Biochemist: A lone tryptophan sits in a loop at this site on our target, a thermonuclease family protein from the Brucella/Ochrobactrum group.

The target sequence: MRETPSSSSFYAPSDAKTVTKPAKPSGSIAGRASVIDADTIEIHGQRIRIWGIDAPEGAQTCKDASGSEYRCGQIGSMKFASYLDEAQPIICAQRDVDRYSRIVASCVNTIGQDLATWLVRNGHALDWPMYSKGAYSRAQSEAKNRKAGIWQGTFVEPWEWRKLRKGAM

The starting binder, a nanobody: EVQLVESGGGLVQPGGSLRLSCAASGFTFDDFLMSWVRQAPGKGLEWIGRIFPDGPVLYNPSLQSLVTISRDNSKNTLYLQMNSLRAEDTATYYCARDLFFTVRASYWGQGTTVTVSS

Predicted structure:
């Protein structure tokens, strides 16, 4: 359904099609994205790590409300893939390159919604304060209050889970 | 209702500076990419830049050295700082919640006019 403004607060410029074609912004990556996992996507063969969040690993399990284990990493990745499919293409602004030569970026979908915020709000990833300085703390509080995704039960933070796996072997 | 209201326009001398503001309401501001766009008299719309909810900005490369886009998510406010203004920067400046000009469900403010004249 088309959104039609009913007040003078909504003005579309009369000639939106005459917008000077924008030069490609420095540090941008855009295109149809596929999900590698709940914090990593791929656009035109380029791996992109979503900035400021950390998602359960693919092998990671969580406990649901009844205390039963489930594969929260896989579930989060599947939910993220479905979300992206509904709102392609994706635009990312590069922030950094990590030690694995992946682009670290902030990304939005075709309607301008932030991917990291959506992942955190739905309990598929955590705000990672060491990098984000709490950028997703509000979304995380909402997810916790609604018991969304991994907040339905208990879990180990992905960064701690990785340490435990290394130490266990 | 989504509302975007620009302010801070006016007359400024060449070489001067100006800070524009855009007050947003009616949506969760910190979830969305926001944009500044301008239209010089008799010209088409020109992208200035897009700012992500968490701060990164994608600038039009031709304007990147002249402008700084910022946001304060706690105040639902988008900013455009312009420095070393020239006559060709005379335009109406719009803020928008619109990533792709081909998307019909875009939201724009009424604009604020900046005139750079000696």

Structural biologist: The structures are models, so every effect on binding is a prediction too. Numbering runs sequentially along each chain, without an antibody scheme.

Biochemist: In what direction, if any, would the binder swaps D31E and D54S move binding?

Structural biologist: Upward, by prediction, making this the baseline. In CDR1, Glu31 keeps the backbone hydrogen bond to target Asp114 and the salt bridge to target Arg121. In CDR2, Ser54 trades a salt bridge with target Arg95 for a hydrogen bond, but removes a negative charge near Asp114. That relief may help, though the swaps come together and the pose shifts.

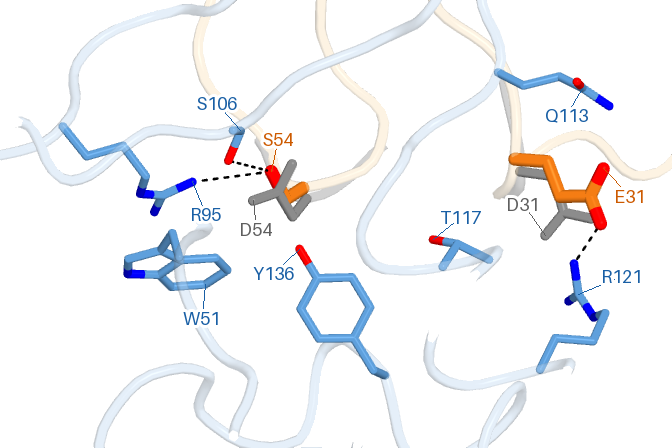
D54S and D31E near target Trp51, Arg95 and Arg121, with old side chains gray, new ones orange and target residues blue. Each close-up shows one of several predicted models, with close polar atoms joined by dashes; the text goes by what most predictions agree on, which may be fewer bonds.

Biochemist: Before I put F32L and L33F on the order sheet, do they hurt binding?

Structural biologist: Yes, predicted binding suffers badly. Binder Phe32 lies against target Gly112 and Gln113, while binder Leu33 meets target Val108 and bonds to the Gly112 backbone. Phenylalanine may crowd that spot, but the variant has no reliable placement to confirm it.

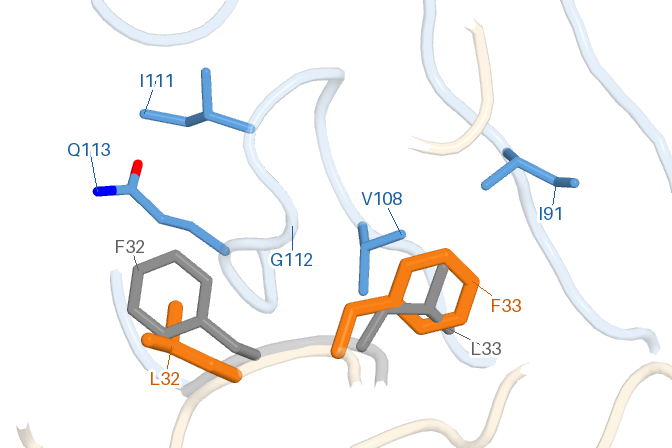
L33F and F32L near target Val108, Gly112 and Gln113.

Biochemist: Do F52H and P53N make this binder stickier?

Structural biologist: No, far less sticky in the model. Binder Phe52 covers the target strands around Ala93 and Val108, and binder Pro53 rests on target Asp114. Polar replacements could weaken that packing and loosen CDR2, although no trustworthy pose emerges.

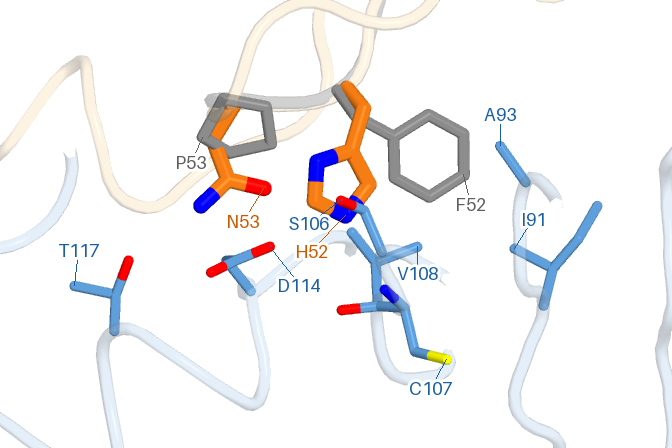
F52H and P53N laid onto the earlier pose, near target Ala93, Val108 and Asp114.

Biochemist: After L58R and F101V, how well does it bind?

Structural biologist: Probably less well, the model says. Arg58 bonds to the backbone of target Gln94 but loses leucine's contacts with target Ser28 and Ile91. In CDR3, Val101 reaches target Pro89 and Thr110, where phenylalanine had no steady partner. The pose shifts, and lost packing may outweigh these additions.

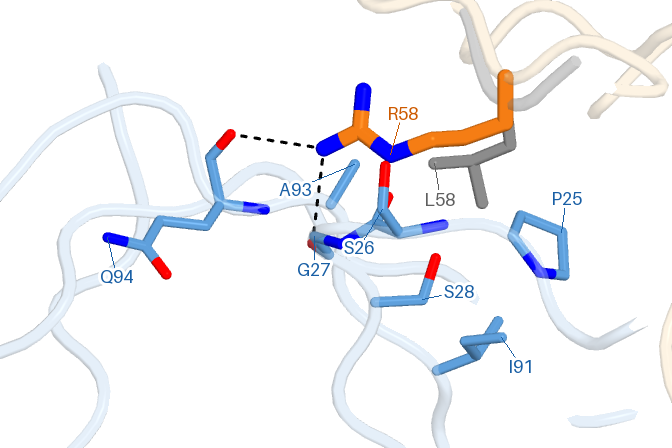
L58R near target Pro25, Ile91, Ala93 and Gln94.

Biochemist: Gain, loss or no change from D98N and R104Q?

Structural biologist: Essentially no predicted change, so the baseline stays. Neither original CDR3 residue holds the target steadily in this pose. Asn98 only grazes target Ile111 and Gly112, and Gln104 finds no lasting partner.

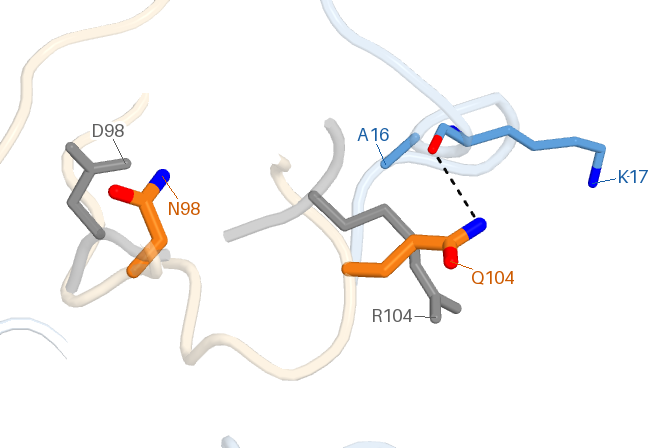
R104Q and D98N with target Ala16 and Lys17.

Biochemist: Which way, if any, would P56Y and T102P move binding?

Structural biologist: Sharply upward in the prediction, and both join the baseline. Tyr56 lies against target Arg95, as proline did, while binder position 102 has no steady contact before or after. The pose shifts, bringing binder Phe100 onto target Ala93 and binder Ser54 onto target Tyr136, though Ser54 loses two hydrogen bonds. An aromatic face may suit arginine, and proline may stiffen CDR3, but this round cannot separate them.

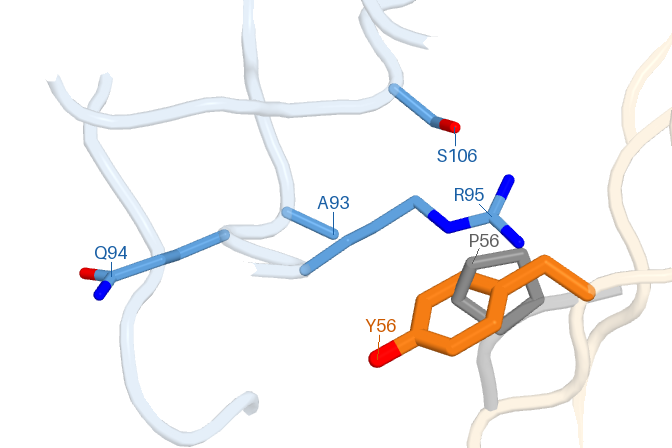
P56Y near target Arg95 and Ser106.

Biochemist: Before I order F32Y and Y56W, do they hurt binding?

Structural biologist: No, they are computed as essentially neutral, and neither is kept. Tyr32 retains its packing and adds a hydrogen bond to target Gln113. Trp56 spreads from target Arg95 onto Ala93 and Ser106. Meanwhile binder Phe52 and Ser54 each give up some packing, perhaps cancelling the additions.

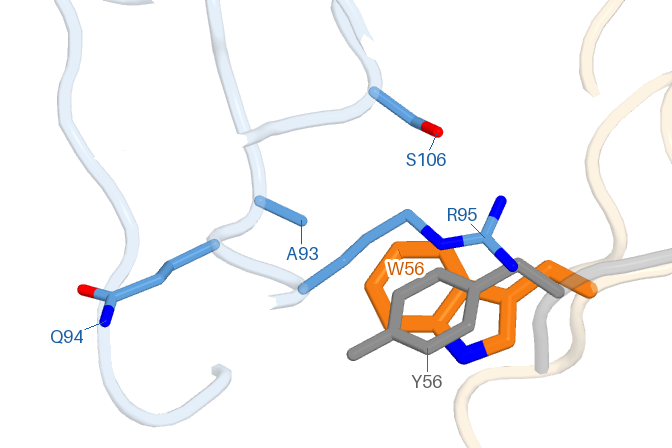
Y56W near target Ala93, Arg95 and Ser106.

Biochemist: Is the binder stickier with D30N and S54T?

Structural biologist: No, it is predicted to be much less sticky. Binder Asp30 forms salt bridges with Arg121 and Arg138 on the target's helices, and neutral asparagine loses both. Thr54 still touches target Trp51 and Tyr136 but drops the hydrogen bond to target Arg95. Either loss could matter.

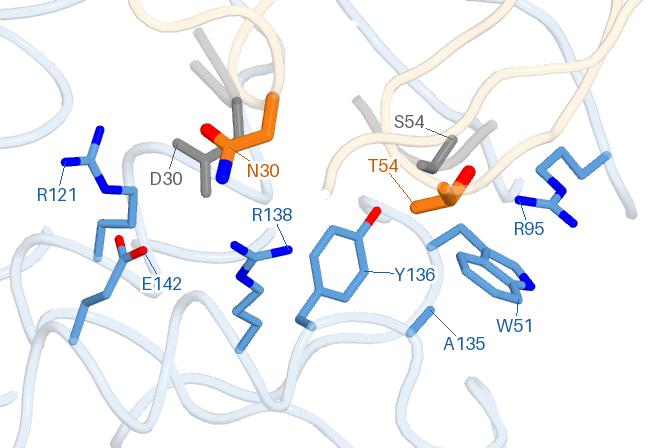
S54T and D30N near target Trp51, Arg95, Arg121 and Arg138.

Biochemist: How well does it bind after Y56Q and R104F?

Structural biologist: Far less well, by prediction. Gln56 stays against target Arg95 and bonds to the target's Gln94 backbone, but offers no ring. In the current baseline, binder Arg104 lies against target Phe10 and Tyr11 and bonds to the Phe10 backbone. Phe104 cannot donate that side-chain bond and moves to target Val19 and Lys21. Both swaps may contribute.

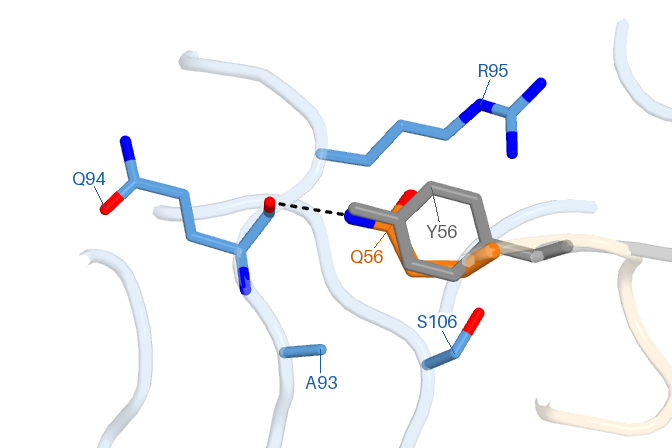
Y56Q near target Gln94 and Arg95.

Biochemist: Gain, loss or no change from L33H and R104Y?

Structural biologist: A large predicted loss. Histidine would bring polarity to leucine's greasy contact with target Val108, and tyrosine might lose arginine's bond to target Phe10. That is inference, since the model cannot place this variant dependably.

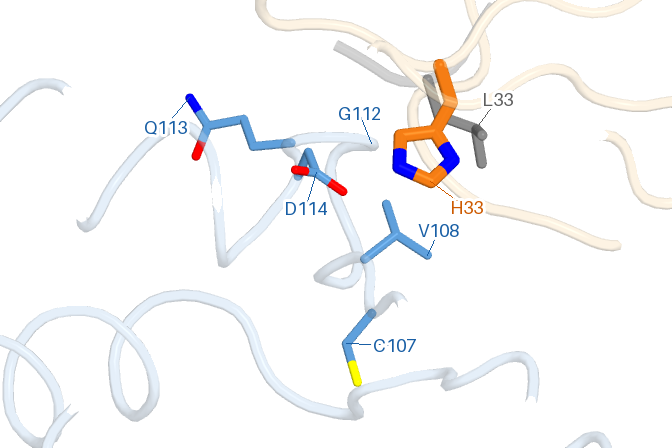
L33H near target Val108 and Gly112.

Biochemist: In what direction would F32L and L58I move binding?

Structural biologist: Downward, in the model. Leu32 keeps target Gln113 but loses Gly112, and Ile58 leaves target Ala93 for Pro25 as the pose shifts. A flat ring at binder position 32 may cover that loop better, though neither swap is isolated.

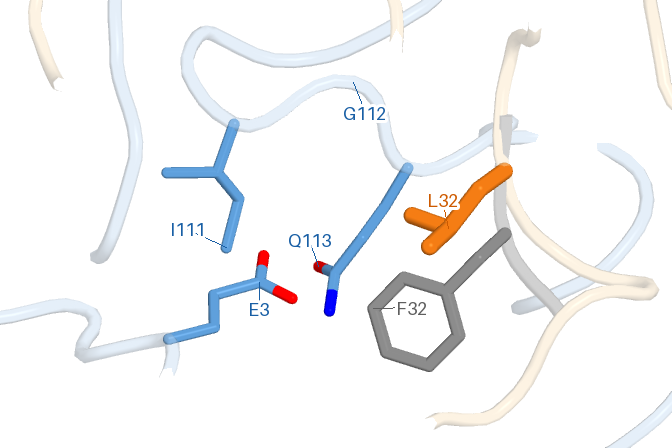
F32L near target Gly112 and Gln113.

Biochemist: Before S54K and Y56W go on the order sheet, do they hurt?

Structural biologist: Yes, expected binding suffers greatly, with no convincing pose. Trp56 is tolerated alongside Tyr32, so suspicion falls on Lys54. It replaces a small serine tucked against target Trp51 and Tyr136 with a long, positive side chain near target Arg95.

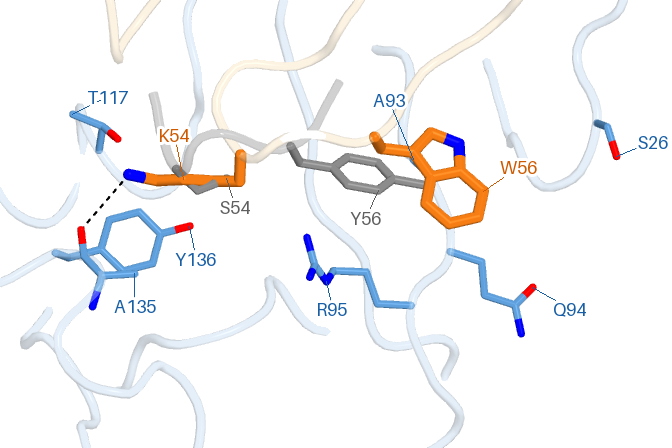
S54K and Y56W with target Arg95, Ala135 and Tyr136.

Biochemist: Do L33V and R104I make it stickier?

Structural biologist: No, far less sticky, as modelled. Val33 preserves leucine's contacts with target Val108 and Gly112. Ile104 abandons target Phe10 and Tyr11 for Thr18, and binder Phe100 slips off target Ala93. Losing arginine's contacts looks the likelier cause, without clearing valine.

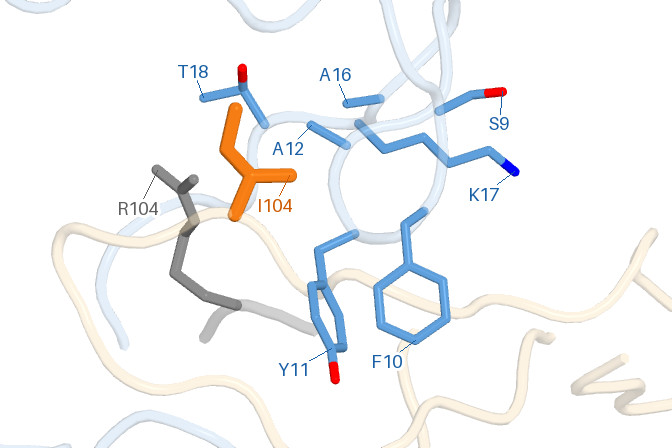
R104I near target Phe10, Tyr11 and Thr18.

Biochemist: After F100L and F101L, how well does it bind?

Structural biologist: Probably less well, going by the prediction. Leu100 keeps target Ile91 and Val108 but loses Cys92 and Ala93. Leu101 exchanges target Pro25 for Ile91 and a backbone hydrogen bond to target Lys21. The smaller side chains may cover this hydrophobic surface less fully.

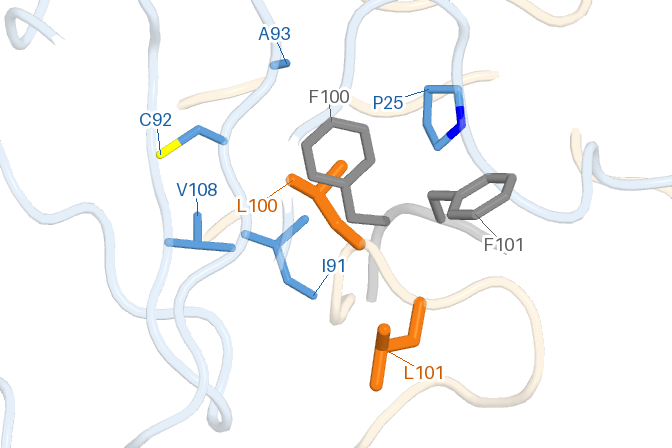
F100L and F101L near target Pro25, Ile91, Ala93 and Val108.

Biochemist: Gain, loss or no change from F32Y and P53K?

Structural biologist: A large computed loss. The binder docks differently: Tyr32 has no steady contact, and Lys53 meets target Glu157, whereas proline sat on target Asp114. Since Tyr32 is tolerated in an earlier round, replacing proline is the more plausible cause.

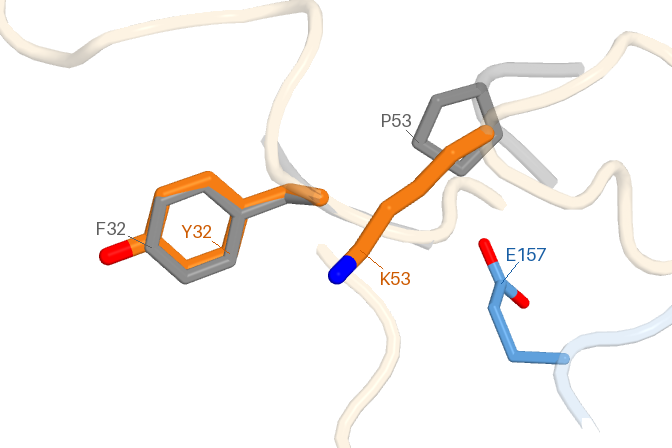
F32Y and P53K with target Glu157, the old binder laid onto the new pose.

Biochemist: Which way would P53N and Y56K move binding?

Structural biologist: Steeply downward, by prediction. Asn53 keeps target Asp114 and bonds to target Thr117, while Lys56 bonds to the target's Gln94 backbone but puts positive charge beside target Arg95. As the pose shifts, binder Asp30 loses its bridge to target Arg138. The new hydrogen bonds apparently fail to compensate.

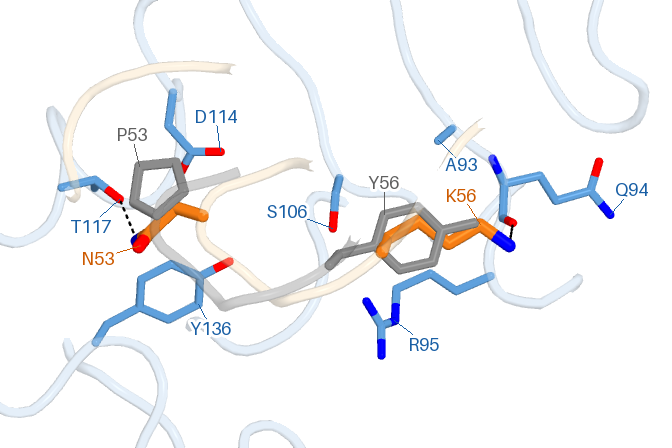
Y56K and P53N near target Gln94, Arg95, Asp114 and Thr117.

Biochemist: Is it stickier with E31K and F32Y?

Structural biologist: No, much less sticky in the prediction, and no pose is credible. Lys31 reverses the charge that paired with target Arg121, so repulsion is a reasonable guess, given that Tyr32 can fit against target Gly112 and Gln113.

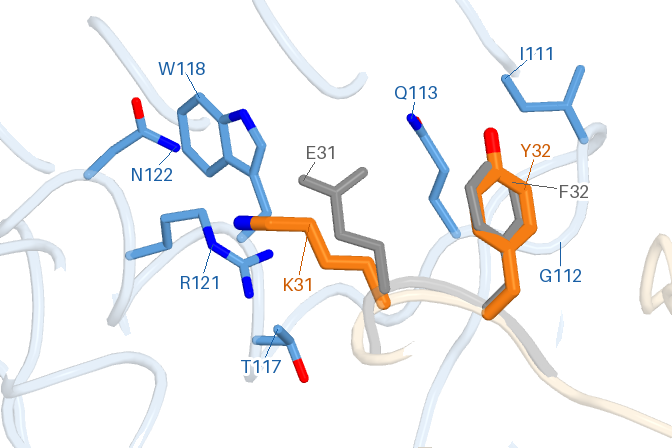
E31K and F32Y laid onto the earlier pose, near target Gln113 and Arg121.

Biochemist: Which design comes out best overall?

Structural biologist: The one carrying D31E, D54S, P56Y and T102P. It is predicted to bind far better than the start, with a confidently modelled interface.

Its sequence: EVQLVESGGGLVQPGGSLRLSCAASGFTFDEFLMSWVRQAPGKGLEWIGRIFPSGYVLYNPSLQSLVTISRDNSKNTLYLQMNSLRAEDTATYYCARDLFFPVRASYWGQGTTVTVSS

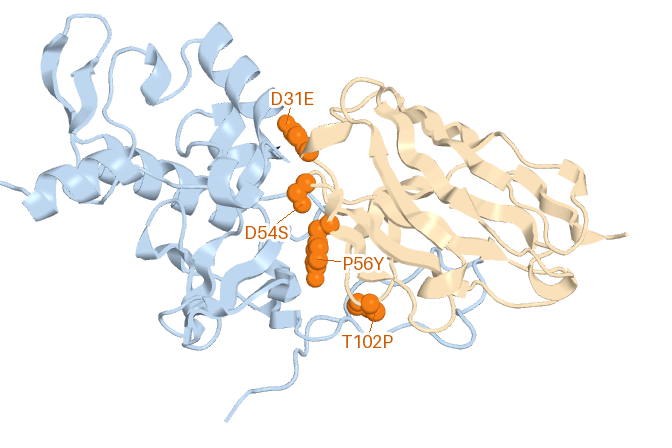
The final complex, with the target pale blue, the binder pale orange and side chains that differ from the start as orange spheres.

Biochemist: So what does this target want from a binder?

Structural biologist: The predictions favor acidic residues at binder positions 30 and 31, facing the target's Arg121 and Arg138 patch. Next come an aromatic at 32 and leucine at 33, along the target's Gly112 loop. Binder Phe52, Leu58 and Phe100 supply hydrophobic cover for the target strands around Ala93 and Val108.

In CDR2 they also favor proline at 53, a small neutral serine at 54 beside target Trp51, and tyrosine or tryptophan at 56 against target Arg95. In CDR3, Pro102 comes along with its own contribution unresolved, and Arg104 is worth keeping once it reaches target Phe10.

They disfavor lysine near the target's arginines, polar replacements on the hydrophobic patch, and giving up packing for an extra hydrogen bond. Because every round pairs two swaps, each single-position preference remains an inference.